# Designing a minibinder against an FCP1 homology domain

The target is an FCP1 homology domain-containing protein from Spirochaetia, possibly a single domain of a larger chain. Its site is made of several loops and neighbouring helical surface, mixing acidic and basic side chains with an exposed phenylalanine.

Target sequence: MKLVFDMDNTLSDDFGNKLRPGIKPLLERLKKEGHSLILWTNSGRARAIEILKRNELYEFFDTRIYREDYDPENKKLMKDISLIQADILIDDDPAEIAFNQKNKQKAILVKAYRGKEVETDEEETLKIYKAIQKVNKPFWLF

Starting binder, 77 residues: SLVELAKKMSRNDVKSVVWLVGKSERRADAALALLKAVRENTDSPDMKELVDSGRAIVSVKKIENKYPFLLYGKPDD

The predicted pose of the binder on its target:
Amino acid sequence: MKLVFDMDNTLSDDFGNKLRPGIKPLLERLKKEGHSLILWTNSGRARAIEILKRNELYEFFDTRIYREDYDPENKKLMKDISLIQADILIDDDPAEIAFNQKNKQKAILVKAYRGKEVETDEEETLKIYKAIQKVNKPFWLF
Amino acid sequence: SLVELAKKMSRNDVKSVVWLVGKSERRADAALALLKAVRENTDSPDMKELVDSGRAIVSVKKIENKYPFLLYGKPDD
Repeated sequence: MKLVFDMDNTLSDDFGNKLRPGIKPLLERLKKEGHSLILWTNSGRARAIEILKRNELYEFFDTRIYREDYDPENKKLMKDISLIQADILIDDDPAEIAFNQKNKQKAILVKAYRGKEVETDEEETLKIYKAIQKVNKPFWLF
Repeated sequence: SLVELAKKMSRNDVKSVVWLVGKSERRADAALALLKAVRENTDSPDMKELVDSGRAIVSVKKIENKYPFLLYGKPDD
């Protein structure tokens, strides 16, 4: 499947300084299972590339979509994953999730990661994986 | 004005300002002034928390930019 991931508060904290616990193992597993990974962020290109490379996430994504690519005039355009024929959006922004669901696209809302010490968030990456697997379930098995 | 700009700033704008400081001590001073104005002109607890975190990061960047020898530490071993 084609899986679309947000960056801020999905992969990392607000400033790209801490990664969500378990996020790298999740991305590794999804690639090993044959999924195509796409980054789609409202962040500017230069900031996003720096954060991805600093955190060793850059090479996980087959395609990377930055704010300049889809919203160059900063008009708060939504991430319509149907435009790239993607299967699932994974994002912490409820508005992006609701937009795609209204557009009959699969979308998984994640708890926003803020990098706080009390966030022991490997359970969230397990929930993400299980939600992806539920969409991937063969239709004929029920 | 600074206050007018501060009232219009989104969370993404705050994140961008923190990032744009880079290695510039002069940008760090400007960023701290802007972030202070954002904090003083928002009622949002979430924005206040974001700004306080951003000000801390910018303050560290300012020290590192002024005293680059603090970054000369040997590799992580």

All structures and binding effects described here are computed, not measured.

The binder initially uses two helices. From helix 2, Arg11 and Lys15 form salt bridges with target Asp14, Val18 touches target Phe15, and Trp19 lies against the target's Ala46, Arg47 and Glu50. From helix 4, Leu50, Ser53 and Ile57 gather around target Phe15, while Glu49 pairs with target Lys116.

Each step edits the current lead, the best design so far, and is compared with it. Edits always refer to binder positions.

## p.Arg11Asp + p.Lys15His + p.Trp19Tyr + p.Ser53Phe

What happens when two basic residues are replaced and the aromatics change too? Predicted binding is far weaker, and no reliable pose emerges. Both salt bridges to target Asp14 lose their positive partners, a plausible cause, though the four edits cannot be separated.

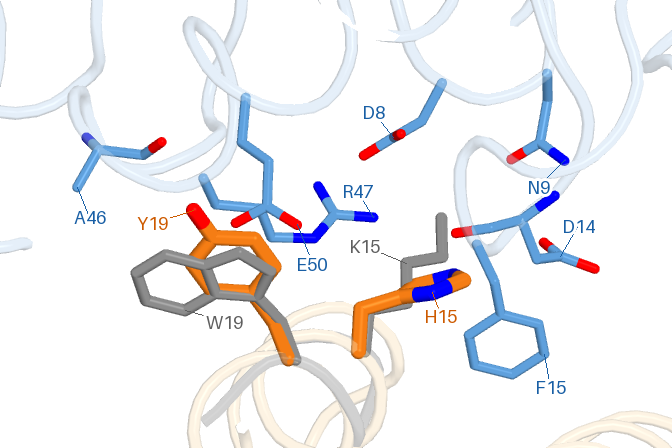
Edits p.Lys15His and p.Trp19Tyr, overlaid on the earlier pose near target Asp14 and Arg47, with old side chains gray, new ones orange and target residues blue. In every panel, a dashed line is a polar contact in that particular model; the text follows the consensus of the predictions, so the two can differ.

## p.Asn12Ile + p.Asp46Pro + p.Glu49Pro + p.Ser53Pro

How does the binder respond to an isoleucine and three prolines? It ranks far lower, with no dependable placement. Proline lacks a backbone amide hydrogen, so three of them may disrupt helix 4. The acid that paired with target Lys116 also goes.

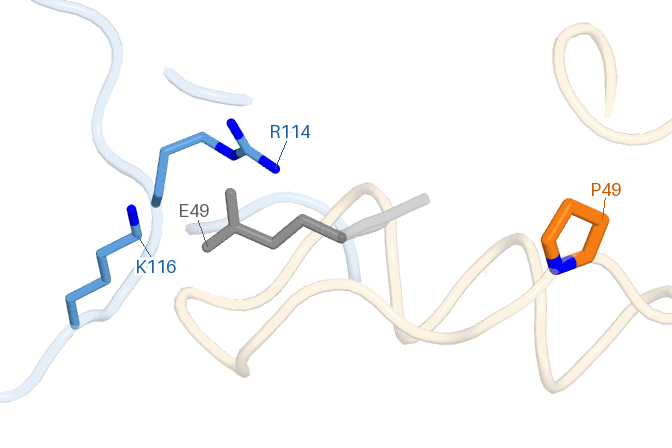
Edit p.Glu49Pro, overlaid on the earlier pose beside target Arg114 and Lys116.

## p.Arg11Glu + p.Asn12Glu

What do two adjacent glutamates do in helix 2? They are predicted to impair binding. Position 11 trades its salt bridge with target Asp14 for a like-charge encounter. Glu12 packs against target Ser43 but sits near target Asp8. Repulsion probably outweighs the added packing.

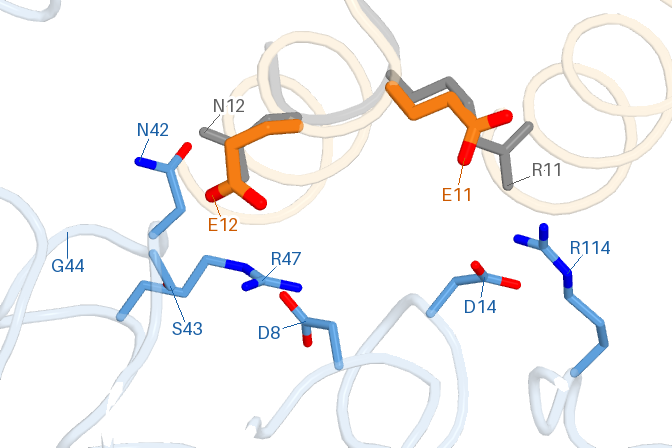
Edits p.Arg11Glu and p.Asn12Glu near target Asp8, Asp14 and Ser43.

## p.Ser16Glu + p.Ser53Glu

What if glutamates replace two serines instead? Predicted binding is about the same, so the current lead stays. Where Ser16 had no stable contact, Glu16 hydrogen-bonds to the target's Ser43 and Gly44 backbone and packs against its Arg47. Glu53, however, gives up packing on target Phe15 and approaches the negative target Asp14. Gain and cost may cancel.

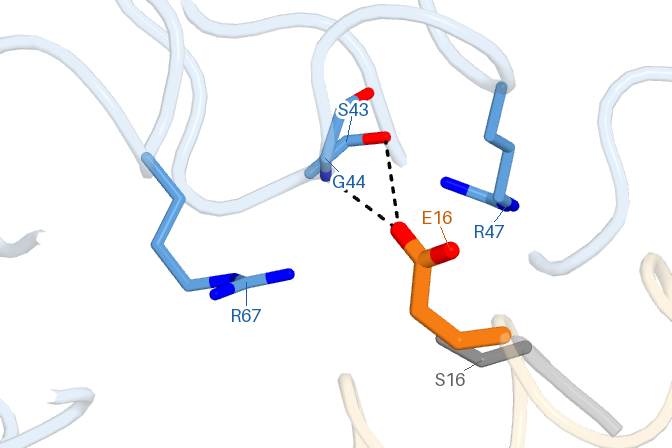
Edit p.Ser16Glu with target Ser43, Gly44 and Arg47.

## p.Lys15Arg + p.Val18Trp

How do two larger side chains fare in helix 2? The pair is predicted to strengthen binding and becomes the current lead. Arg15 keeps lysine's links to target Asn9 and Asp14 and adds a salt bridge to target Asp8, despite lying near the positive target Arg47. Trp18 loses valine's contact with target Phe15.

Elsewhere, binder Asn12 settles against target Asn42, and binder Asp13 engages target Asn74 and Lys76. Helix 2 may be seated differently, but this step cannot tell us which edit is responsible.

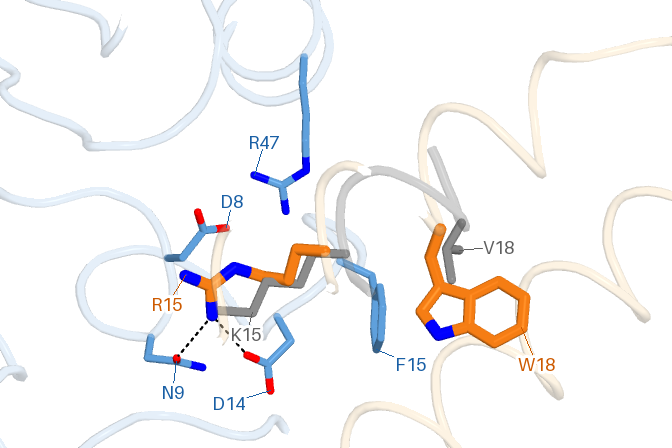
Edits p.Lys15Arg and p.Val18Trp with target Asp8, Asp14 and Phe15.

## p.Asn12Asp + p.Arg15Lys + p.Ser16Glu + p.Ser53Glu

Where do three new acids and a return to lysine take us? Predicted binding is stronger, and all four edits enter the current lead. Lys15 keeps the salt bridges to target Asp8 and Asp14, so these do not require arginine. Asp12 gives up its hydrogen bonds to target Asn42 but still packs there, near target Asp8.

Glu16 reaches the target's Gly44 backbone and Arg47. Glu53, though close to target Asp14, retains packing on target Phe15 and pairs with target Lys116 in this model. Binder Asp13 adds a salt bridge to target Arg67. The extra acids plausibly suit the site's basic residues, but no single edit earns the credit.

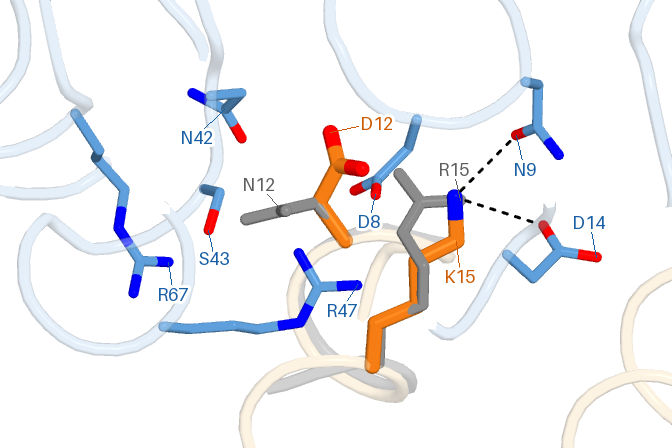
Edits p.Arg15Lys and p.Asn12Asp with target Asp8, Asp14 and Asn42.

## p.Trp19Phe

What comes of a smaller aromatic ring at position 19? This edit is predicted to improve binding and is carried forward. Phe19 covers the same target residues, Ala46, Arg47 and Glu50, while losing tryptophan's hydrogen bond to the last. That bond appears dispensable, and the compact ring may simply fit this helical surface better.

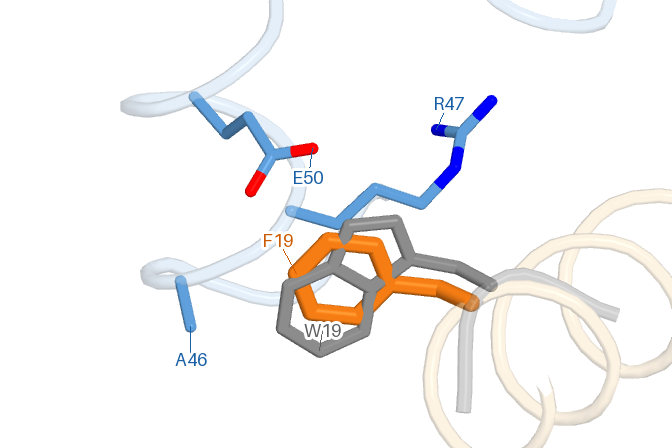
Edit p.Trp19Phe against target Ala46, Arg47 and Glu50.

## p.Ser10Asp + p.Phe19Trp + p.Ala37Val + p.Glu53Ser

What if two reversions accompany two new edits? The design ranks far lower. Asp10 gains a salt bridge with target Lys76, Trp19 recovers its hydrogen bond to target Glu50, Ser53 packs on target Phe15, and Val37 has no stable target contact. Meanwhile, binder Lys15 loses its salt bridge to target Asp8 and its packing on target Arg47. That loss and the return of tryptophan may both contribute.

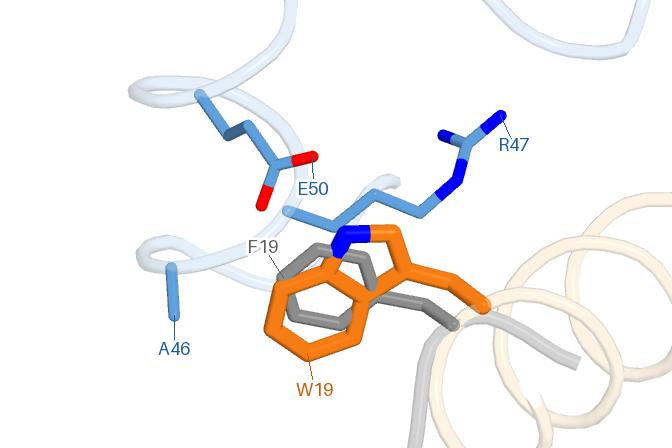
Edit p.Phe19Trp against target Ala46, Arg47 and Glu50.

## p.Trp18Val

How does valine compare with tryptophan at position 18? Predicted binding is weaker. Val18 packs against target Phe15, which Trp18 only grazes. Yet binder Asp12 loses target Asn42, and binder Asp13 loses target Arg67 and Asn74. Tryptophan therefore seems to help indirectly, perhaps by positioning helix 2.

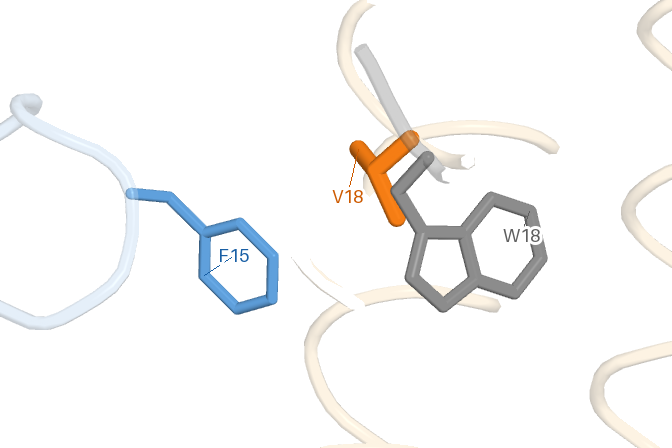
Edit p.Trp18Val beside target Phe15.

## p.Ser59Lys

Does a lysine at position 59 of helix 4 matter? The ranking is essentially unchanged, and the edit is not kept. Neither side chain holds a contact with the target. A salt bridge appears between binder Lys61 and target Glu50, without evident benefit.

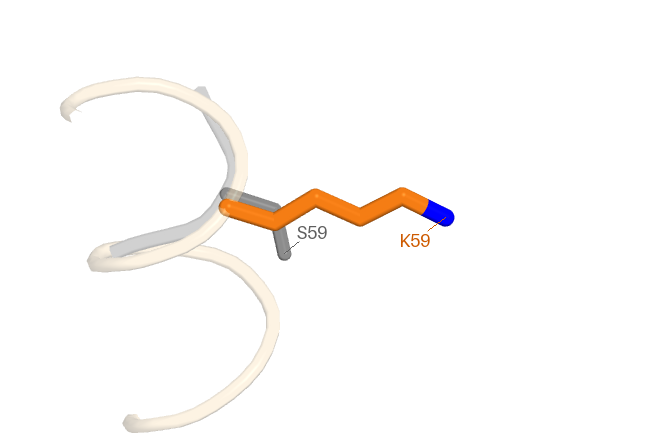
Edit p.Ser59Lys, with no target residue close enough to draw.

## p.Asp12Asn + p.Glu16Asp + p.Ala33Lys + p.Ser59Lys

What follows from two conservative swaps and two added lysines? Together they are predicted to weaken binding greatly, leaving the pose uncertain. Positions 33 and 59 had no stable target contacts. The shorter Asp16 may fail to reach target Ser43 and Gly44, and position 12 loses its charge beside target Asn42, but neither effect is isolated.

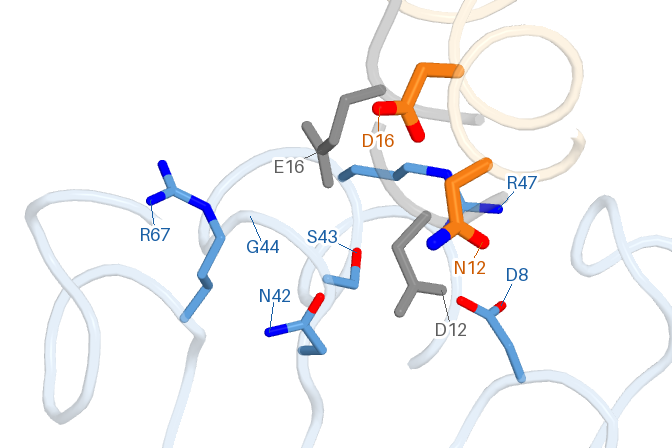
Edits p.Glu16Asp and p.Asp12Asn near target Asn42, Ser43 and Gly44.

## p.Ser10Asp + p.Leu71Ala

What do these two loop edits bring? Predicted binding holds about level, and neither is kept. Ser10 only brushes target Lys76, whereas Asp10 forms a salt bridge with it. Position 71 has no lasting target contact either way. An exposed ion pair may add little because water already accommodates both charges.

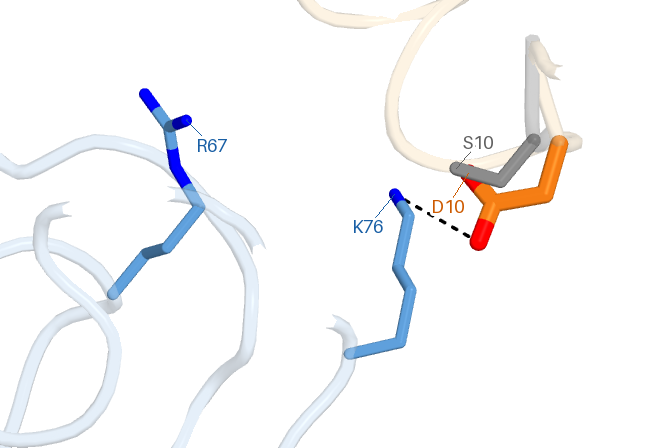
Edit p.Ser10Asp near target Arg67 and Lys76.

## p.Ser10Asp + p.Ile63Lys

And if that aspartate comes with a lysine in helix 4? This combination ranks lower. Asp10 again pairs with target Lys76, while binder Glu53 gains target Lys116 and binder Tyr72 touches target Phe15. These contacts do not explain the decline. Position 63 stays clear of the target, so losing isoleucine might disturb the binder's own packing.

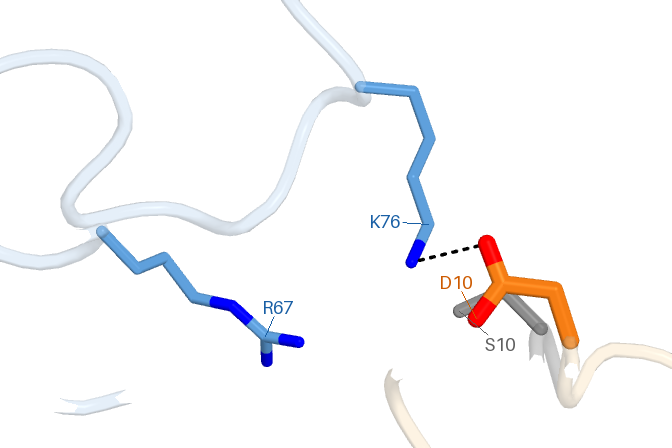
Edit p.Ser10Asp with target Arg67 and Lys76.

## p.Trp18Val + p.Arg27Lys

How does Val18 behave alongside a conservative loop edit? Predicted binding is much weaker. Valine again packs on target Phe15, and binder Asp13 again loses target Arg67 and Asn74. Binder Lys23 also loses its salt bridge to target Glu50. Position 27 makes no stable target contact, so any part it plays is probably indirect.

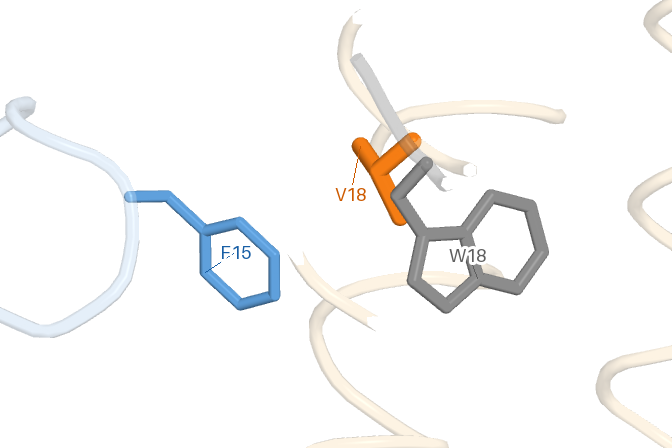
Edit p.Trp18Val next to target Phe15.

## p.Arg11Glu + p.Asp12Ser + p.Glu16Asn + p.Glu49Gln

What results from reversing one charge and neutralising three? The edits are predicted to impair binding severely, and the binder cannot be placed with confidence. They remove the charges that paired with target Asp14 and Lys116 and shorten the side chain that reached target Ser43 and Gly44. Any of these could contribute.

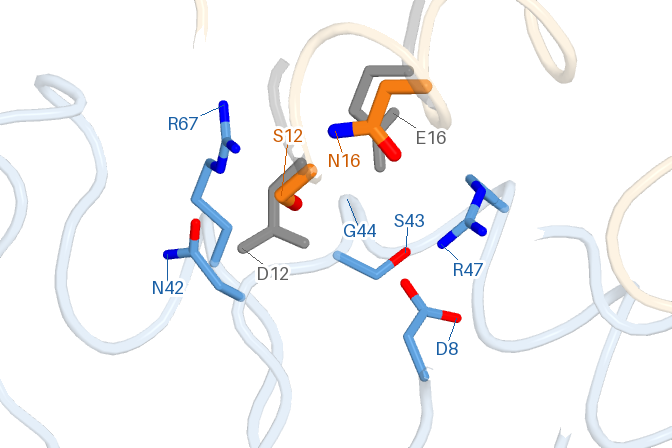
Edits p.Glu16Asn and p.Asp12Ser, overlaid on the earlier pose near target Asn42, Ser43 and Gly44.

## p.Phe19Val

What does a small, branched side chain do at position 19? The design ranks far lower and has no convincing pose. Valine is probably too short to cover target Ala46, Arg47 and Glu50 as either aromatic did, and it is less suited to a helix.

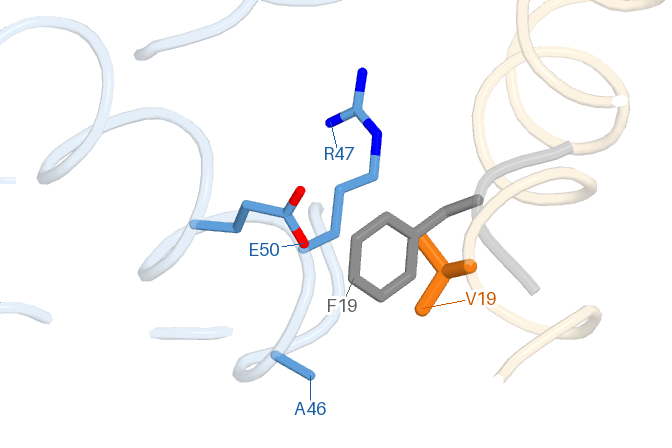
Edit p.Phe19Val near target Ala46, Arg47 and Glu50.

## p.Asp12Asn + p.Lys15Tyr + p.Glu16Lys + p.Phe19Arg

How does a broad rewrite of helix 2 fare? Predicted binding is far weaker, with no trustworthy arrangement of the complex. Tyr15 cannot replace lysine's salt bridges to target Asp8 and Asp14. Lys16 and Arg19 would also put positive charge beside target Arg47, a likely mismatch.

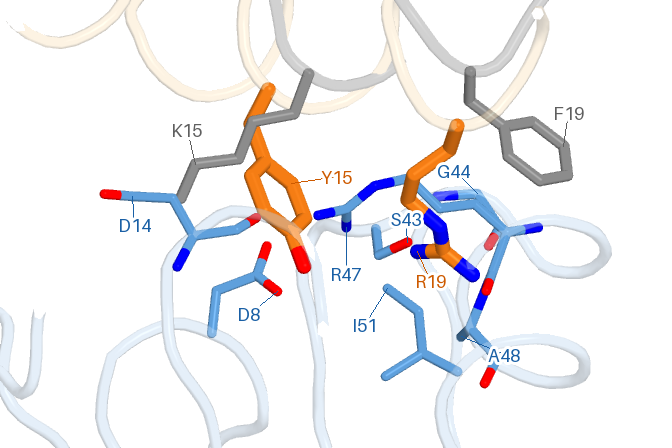
Edits p.Lys15Tyr and p.Phe19Arg, overlaid on the earlier pose near target Asp8, Asp14 and Arg47.

## p.Ser10Leu + p.Asp46Phe

What happens when two polar residues turn hydrophobic? The variant ranks much lower, and its pose is unresolved. Ser10 and Asp46 only skim target Lys76 and Arg114, respectively, so lost contacts explain little. Greasy side chains may suit these charged surroundings poorly, or may alter the binder's fold.

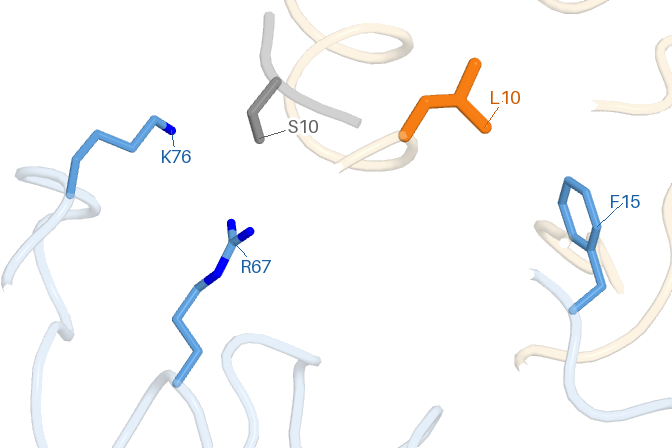
Edit p.Ser10Leu, overlaid on the earlier pose near target Arg67 and Lys76.

## The final design and the target's preferences

The best design overall is the one produced by p.Trp19Phe. Relative to the start, it carries p.Asn12Asp + p.Ser16Glu + p.Val18Trp + p.Trp19Phe + p.Ser53Glu. Its predicted binding is far stronger, and its interface is modelled with confidence.

Final sequence: SLVELAKKMSRDDVKEVWFLVGKSERRADAALALLKAVRENTDSPDMKELVDEGRAIVSVKKIENKYPFLLYGKPDD

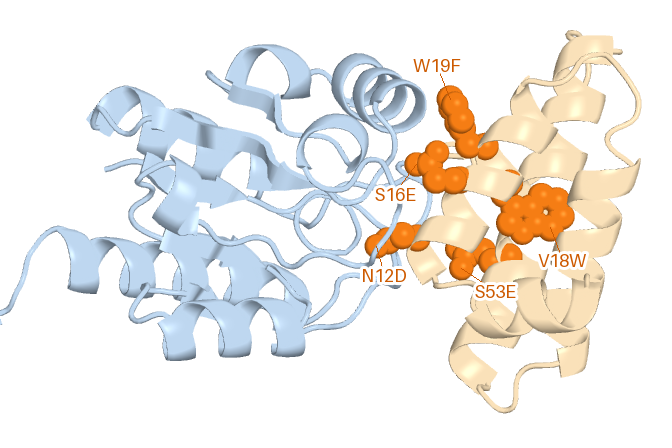
The final complex, with the target pale blue, the binder pale orange and side chains that differ from the start as orange spheres.

The predictions favor a helix 2 that matches the site's alternating charges. Binder Arg11 and Lys15 meet target Asp14, with Lys15 also reaching target Asp8 and Asn9. Binder Asp13 pairs with target Arg67 and Lys76, and Lys23 with target Glu50. Binder Asp12 rests on target Asn42, and the long Glu16 reaches target Ser43, Gly44 and Arg47, although these two acids were never tested alone.

Single edits give the clearest guidance: phenylalanine at binder position 19 outranks both tryptophan and valine, and tryptophan at 18 outranks valine despite making little direct contact. On helix 4, the favored design keeps hydrophobic Leu50 and Ile57 against target Phe15 and acidic Glu49 opposite target Lys116.

The predictions argue against combinations that remove positive charge at binder positions 11 or 15, shorten Glu16, put prolines in helix 4 or make positions 10 and 46 hydrophobic. They also give little reason to chase an extra peripheral salt bridge, or a local contact that comes at the cost of the network along helix 2.